# Antibody Fv designs against Paenibacillus Immunity protein 8

The target, Immunity protein 8: MKFDYCEFENESEQSIEIDMGCRFDDEPDELYVIQIMFHKDGTSLGLKLLFNGLDCKYQFKPEEKSSIIDYILHIVPDTAYKDWFEGSLHL

The starting Fv, numbered sequentially along each chain: VH: EVQLVESGGGLVKPGGSLRLSCAASGFTLGDYYNNWVRQAPGKGLEWVGRINSKSSGSPTDYAAPVKGRFTISRDDSKNTLYLQMNSLKSEDTAVYYCTTTEVIGRPPLYKNYWGQGTLVTVSS VL: QSVLTQPPSVSGAPGQRVTISCTGSSSNIGASNGVYWYQQLPGTAPKLIIYGTNKRPSGVPDRFSASKSGPSASLAITGLQAEDEADYYCQSIDTSGGLRDVFGTGTKVTVL

The complexes described here were modelled, and every binding outcome is a prediction from those models rather than a measurement.

## CDR loops of both chains

Heavy-chain R106S with light-chain L99R was predicted to be unfavorable for binding. The pair removed a positive charge from CDR-H3 and added one to CDR-L3. Neither version docked convincingly, so contacts could not explain the result. The starting Fv stayed as the template, the best design so far.

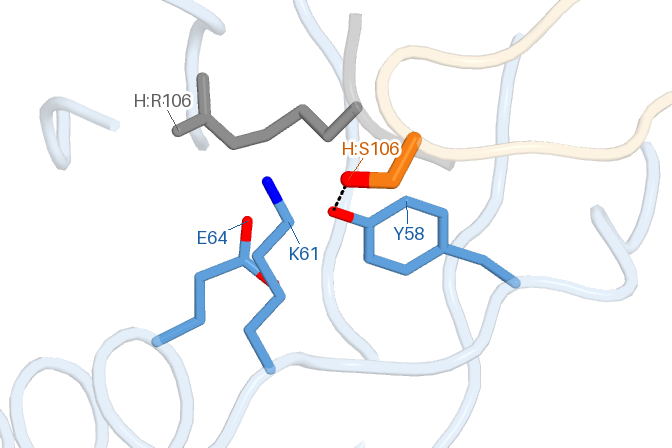
Heavy-chain R106S near target Tyr58, Lys61 and Glu64, with the old binder overlaid on the new pose (old side chain gray, new orange, target residues blue). These views use one predicted model apiece and draw its polar contacts as dashes; some don't hold up in repeat predictions, and the text doesn't count them.

When heavy-chain Y33L and N52W were introduced into the template, predicted binding weakened. CDR-H1 lost an aromatic ring and CDR-H2 gained a bulky one, again without a reliable pose to interpret.

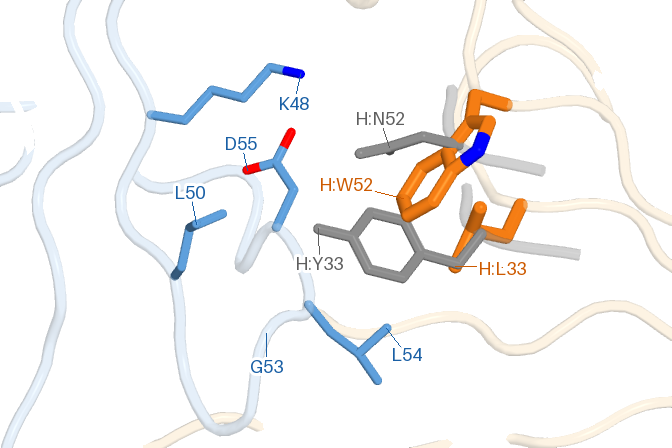
Heavy-chain Y33L and N52W beside target Lys48, Leu50 and Gly53 to Asp55.

My reading of the models was that light-chain G34V weakened binding. Valine restricts a backbone that glycine leaves flexible, which may not have suited CDR-L1, but the docking remained uncertain.

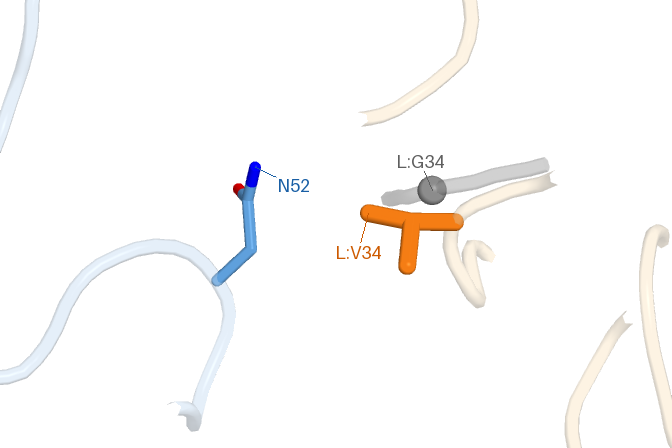
Light-chain G34V near target Asn52, with the old binder overlaid on the new pose.

Light-chain N54K left the Fv a stronger predicted binder and became the template. The complex now had a credible pose, although the new CDR-L2 lysine made no consistent contact. Its charge might have suited this acidic target, but that was only an inference.

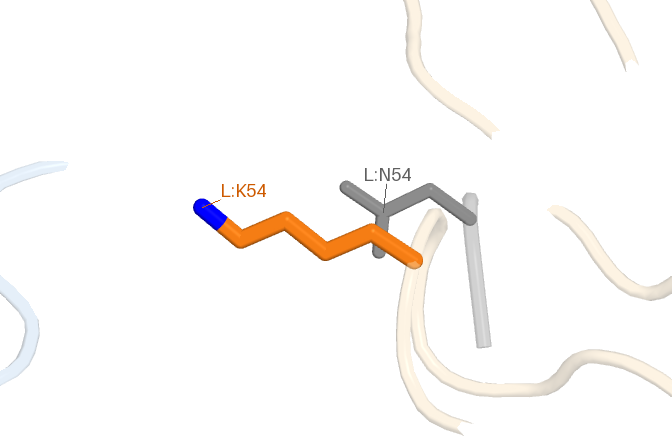
Light-chain N54K, with no target residue close enough to draw.

## CDR-H3 and the surrounding loops

Heavy-chain I104F and P107Y with light-chain N33D were predicted to be highly unfavorable. Heavy-chain Pro107 had packed against target Glu27, while heavy-chain Ile104 and light-chain Asn33 had only grazed target Cys56 and Asn52, respectively. Afterwards there was no dependable pose. Bulkier rings, a lost proline or the added negative charge could each have been responsible.

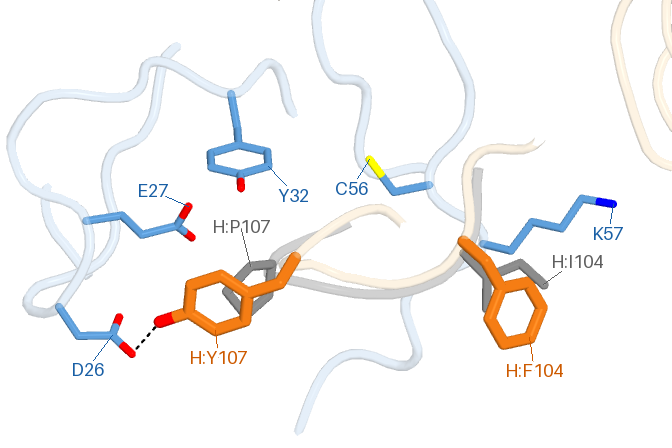
Heavy-chain P107Y and I104F near target Asp26, Glu27, Tyr32, Cys56 and Lys57.

With heavy-chain P108W in the template, modelled binding weakened. The proline had rested against target Tyr32 and Phe51, and the mutant did not dock reliably. Tryptophan was probably too large for that spot, or unable to hold the loop's shape.

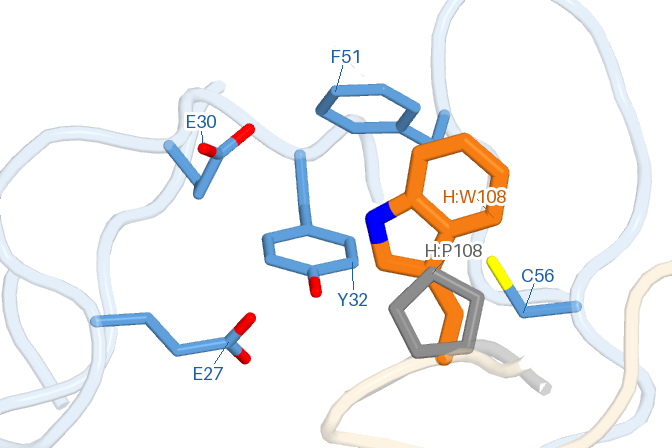
Heavy-chain P108W among target Glu27, Glu30, Tyr32, Phe51 and Cys56.

I took from the predictions that heavy-chain Y33R with R106Y weakened binding greatly. Heavy-chain Tyr33 had hydrogen-bonded to the backbone of target Gly53 and packed against Leu54. Heavy-chain Arg106 had formed salt bridges with target Asp26 and Glu27 while lying against Phe24, Tyr32, Leu49 and Tyr58. The mutant had no convincing pose.

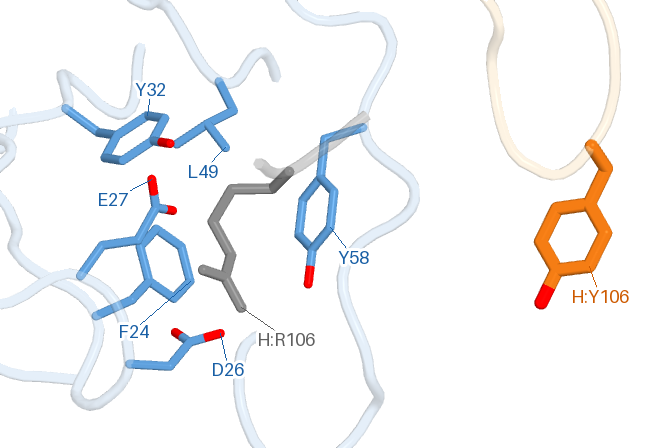
Heavy-chain R106Y with target Phe24, Asp26, Glu27, Tyr32, Leu49 and Tyr58, the variant overlaid on the earlier pose.

Heavy-chain R106Y alone made a much weaker predicted binder, also without a reliable pose, so this mutation was enough to do the damage. Arginine can lie against aromatic rings while pairing with acids, whereas tyrosine offers packing without the charge. The site seemed to need both.

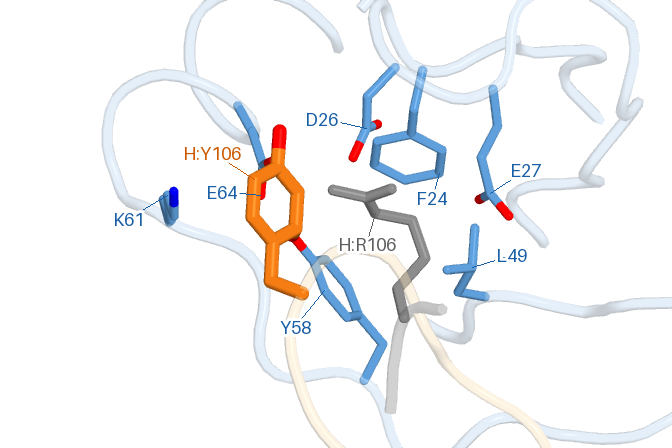
Heavy-chain R106Y near target Phe24, Asp26, Glu27, Leu49 and Tyr58.

Heavy-chain S55V with light-chain N33Y had an unfavorable computed effect. The old residues had merely brushed target Lys48 and Asn52, respectively, yet the pose became uncertain with the larger, more hydrophobic replacements. Such faint contacts explained little, and the N54K template was kept.

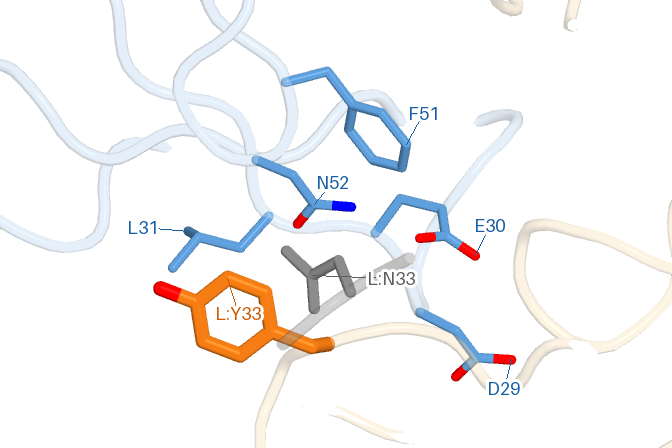
Light-chain N33Y near target Asp29, Glu30, Leu31, Phe51 and Asn52.

## The light-chain face

When light-chain S32Y, K55R and D101Y went into the template, predicted binding improved greatly, and all three were carried forward. Light-chain Ser32 had hardly reached target Asn52, whereas the tyrosine packed against Asp4 and Leu31. Light-chain Lys55 had paired with target Glu27, and the arginine's broader charged group bridged Glu30 as well. Light-chain Asp101 had made no lasting contact, but its replacement packed against target Asn52 and hydrogen-bonded to both its side chain and backbone.

The pose shifted too. Heavy-chain Tyr33, Thr101 and Tyr110 gained packing against target Asp55, Leu54 and Phe51, respectively. Hydrogen bonds from heavy-chain Tyr33 to target Gly53, and from light-chain Gly34 and Tyr36 to target Asn52, were lost. No single mutation could be credited.

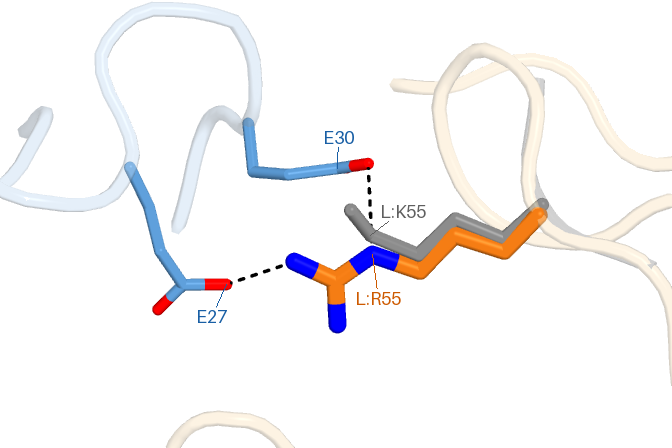
Light-chain K55R with target Glu27 and Glu30, the old binder overlaid on the new pose.

As I read the models, light-chain L99I with Y101D weakened binding sharply. Light-chain Leu99 had packed against target Asp19 and Val33, and Tyr101 had held target Asn52. Neither replacement kept a steady contact, and the pose moved, taking heavy-chain Tyr110 off target Phe51 and Asn52. This fitted a useful role for the light-chain tyrosine, though the leucine's loss might also have mattered.

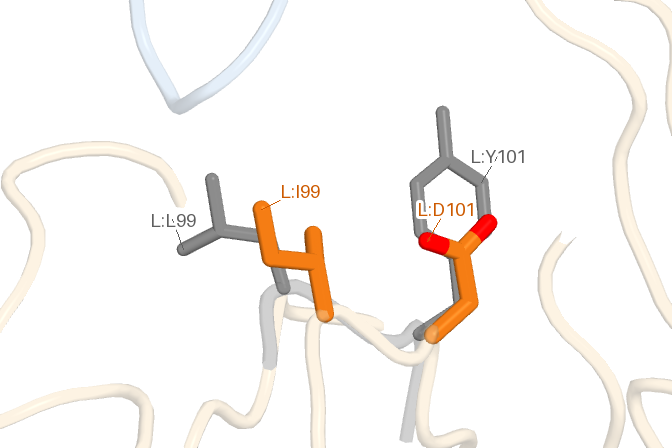
Light-chain L99I and Y101D, the old binder overlaid on the new pose, with no target residue close enough to draw.

Heavy-chain G105A with light-chain N33D and T95S left a far weaker binder in the predictions. Heavy-chain Gly105 had made a backbone-to-backbone hydrogen bond with target Cys56, while light-chain Asn33 and Thr95 had packed against target Leu31 and Tyr5, respectively. No trustworthy pose remained. Alanine may have distorted CDR-H3, but N33D had also appeared in an earlier large drop and was equally suspect.

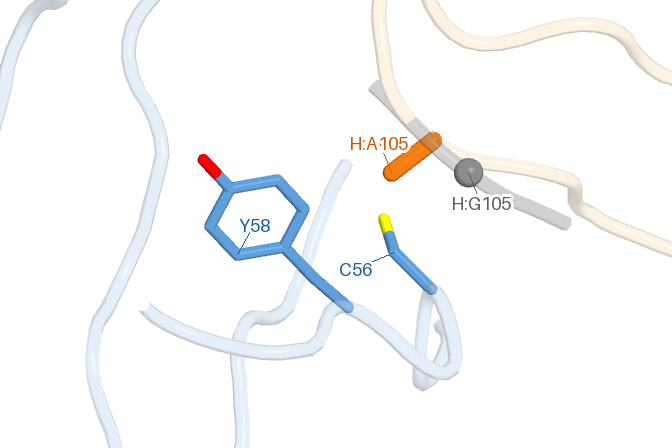
Heavy-chain G105A beside target Cys56 and Tyr58.

Light-chain I93L was predicted to be roughly neutral for binding. Leucine kept the packing against target Asn52 and added Gly53, while light-chain Thr95 and Leu99 lost their contacts with target Tyr5, Asp19 and Val33. The changes may have cancelled out, and the template kept its isoleucine.

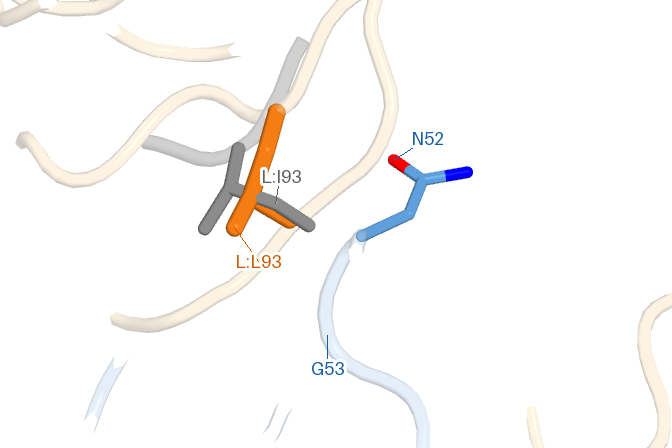
Light-chain I93L beside target Asn52 and Gly53.

## Around target Glu30, Phe51 and Leu54

Once heavy-chain Y33V and light-chain T53V were introduced, modelled binding improved, making this design the template. Heavy-chain Tyr33 had covered target Gly53 to Asp55, whereas valine touched only Leu54. Light-chain Val53 gave up threonine's hydrogen bond to the backbone of target Asp29, kept its own backbone bond to Glu30, and packed against Glu30 and Leu31.

Elsewhere, heavy-chain Pro108 reached target Cys56, heavy-chain Tyr110 moved its hydrogen bond from target Asn52 to the Phe51 backbone, and light-chain Tyr32 bonded to target Asp4. Light-chain Arg55 lost its salt bridge to target Glu30, and light-chain Tyr36 its packing against Phe51. Each valine plausibly suited the target leucine beside it, but neither was tested alone.

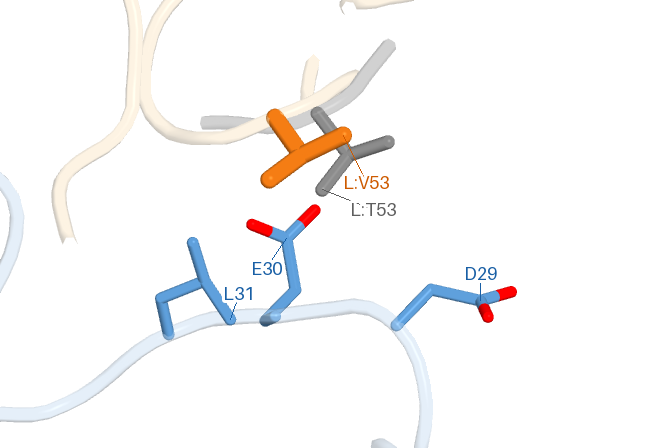
Light-chain T53V beside target Asp29, Glu30 and Leu31.

My conclusion from the models was that light-chain R55T weakened binding severely. The arginine had paired with target Glu27 and lain against Glu30 and Phe51. Threonine, short and uncharged, made no stable contact. Heavy-chain Pro108 and Tyr110 and light-chain Tyr36 also lost interactions, suggesting that the arginine had steadied the wider interface.

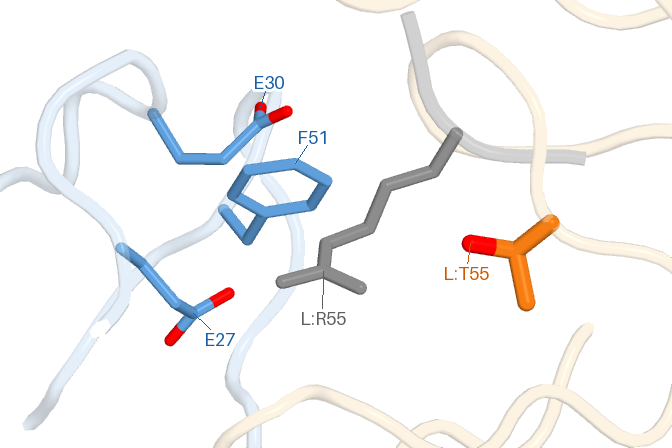
Light-chain R55T near target Glu27, Glu30 and Phe51.

Light-chain Y36F with Y51D left the Fv a much weaker predicted binder. Light-chain Tyr36 had packed against target Asn52 and hydrogen-bonded to its backbone, and framework Tyr51 had packed against target Phe51. Neither replacement held a contact. Light-chain Tyr32 and Asn33 picked up interactions with those target residues, but heavy-chain Val33 and Thr101 came away from target Leu54. The missing hydroxyl, the exchange of a ring for an acid, or both could have been the cause.

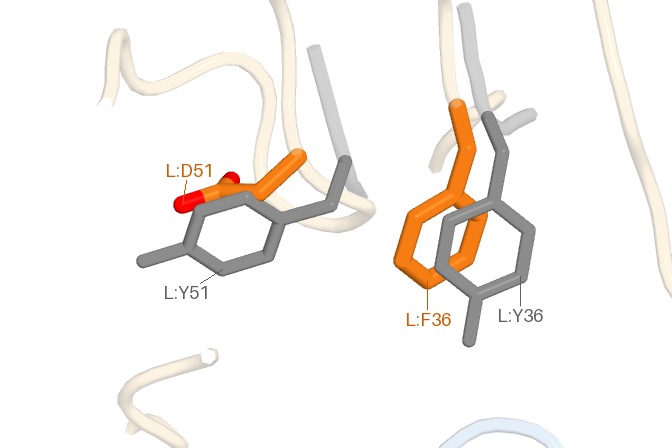
Light-chain Y36F and Y51D, the old binder overlaid on the new pose, with no target residue close enough to draw.

## What this target wants from a binder

The best design carried heavy-chain Y33V and light-chain S32Y, T53V, N54K, K55R and D101Y. It had a confidently modelled interface and was predicted to bind far better than the start.

Its sequence: VH: EVQLVESGGGLVKPGGSLRLSCAASGFTLGDYVNNWVRQAPGKGLEWVGRINSKSSGSPTDYAAPVKGRFTISRDDSKNTLYLQMNSLKSEDTAVYYCTTTEVIGRPPLYKNYWGQGTLVTVSS VL: QSVLTQPPSVSGAPGQRVTISCTGSSSNIGAYNGVYWYQQLPGTAPKLIIYGVKRRPSGVPDRFSASKSGPSASLAITGLQAEDEADYYCQSIDTSGGLRYVFGTGTKVTVL

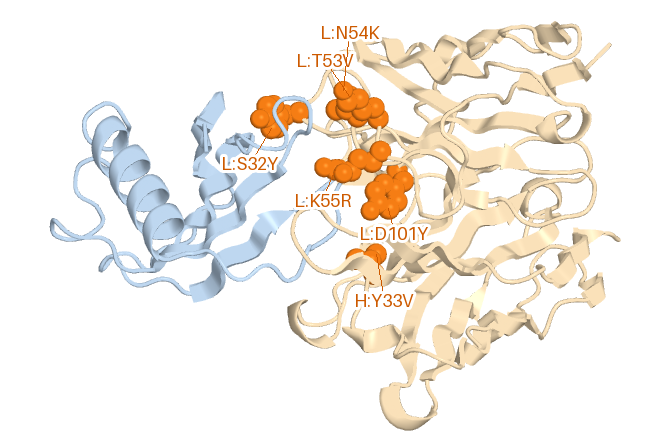
The final complex, with the target pale blue, the binder pale orange and the side chains that differ from the start as orange spheres.

The predictions favored long, positive side chains along the target's acidic loop. Heavy-chain Arg106 paired with target Asp26 and Glu27, and light-chain Arg55 with Glu27, each also packing against aromatic residues. In the final model, light-chain Lys54 paired with target Asp29.

They also favored compact residues in CDR-H3, with Gly105 bonding to the backbone of target Cys56 and Pro108 fitting against target Tyr32, Phe51 and Cys56. Modest side chains suited the target's leucines: heavy-chain Val33, Thr101 and Val103 at Leu54, and light-chain Val53 at Leu31.

Tyrosines supplied both packing and hydrogen bonds. Heavy-chain Tyr110 and light-chain Tyr36 and Tyr51 gathered around target Phe51 and Asn52, while light-chain Tyr32 covered the strands at target Asp4, Tyr5, Gly21 and Cys22. Light-chain Tyr101 was absent from the final contacts, so its role was less certain.

The clearest things to avoid, by these predictions, were replacing either arginine with an uncharged residue and putting a bulky ring at heavy-chain position 108. Designs that introduced aspartate at light-chain position 33, 51 or 101 also fared much worse, though always alongside other mutations.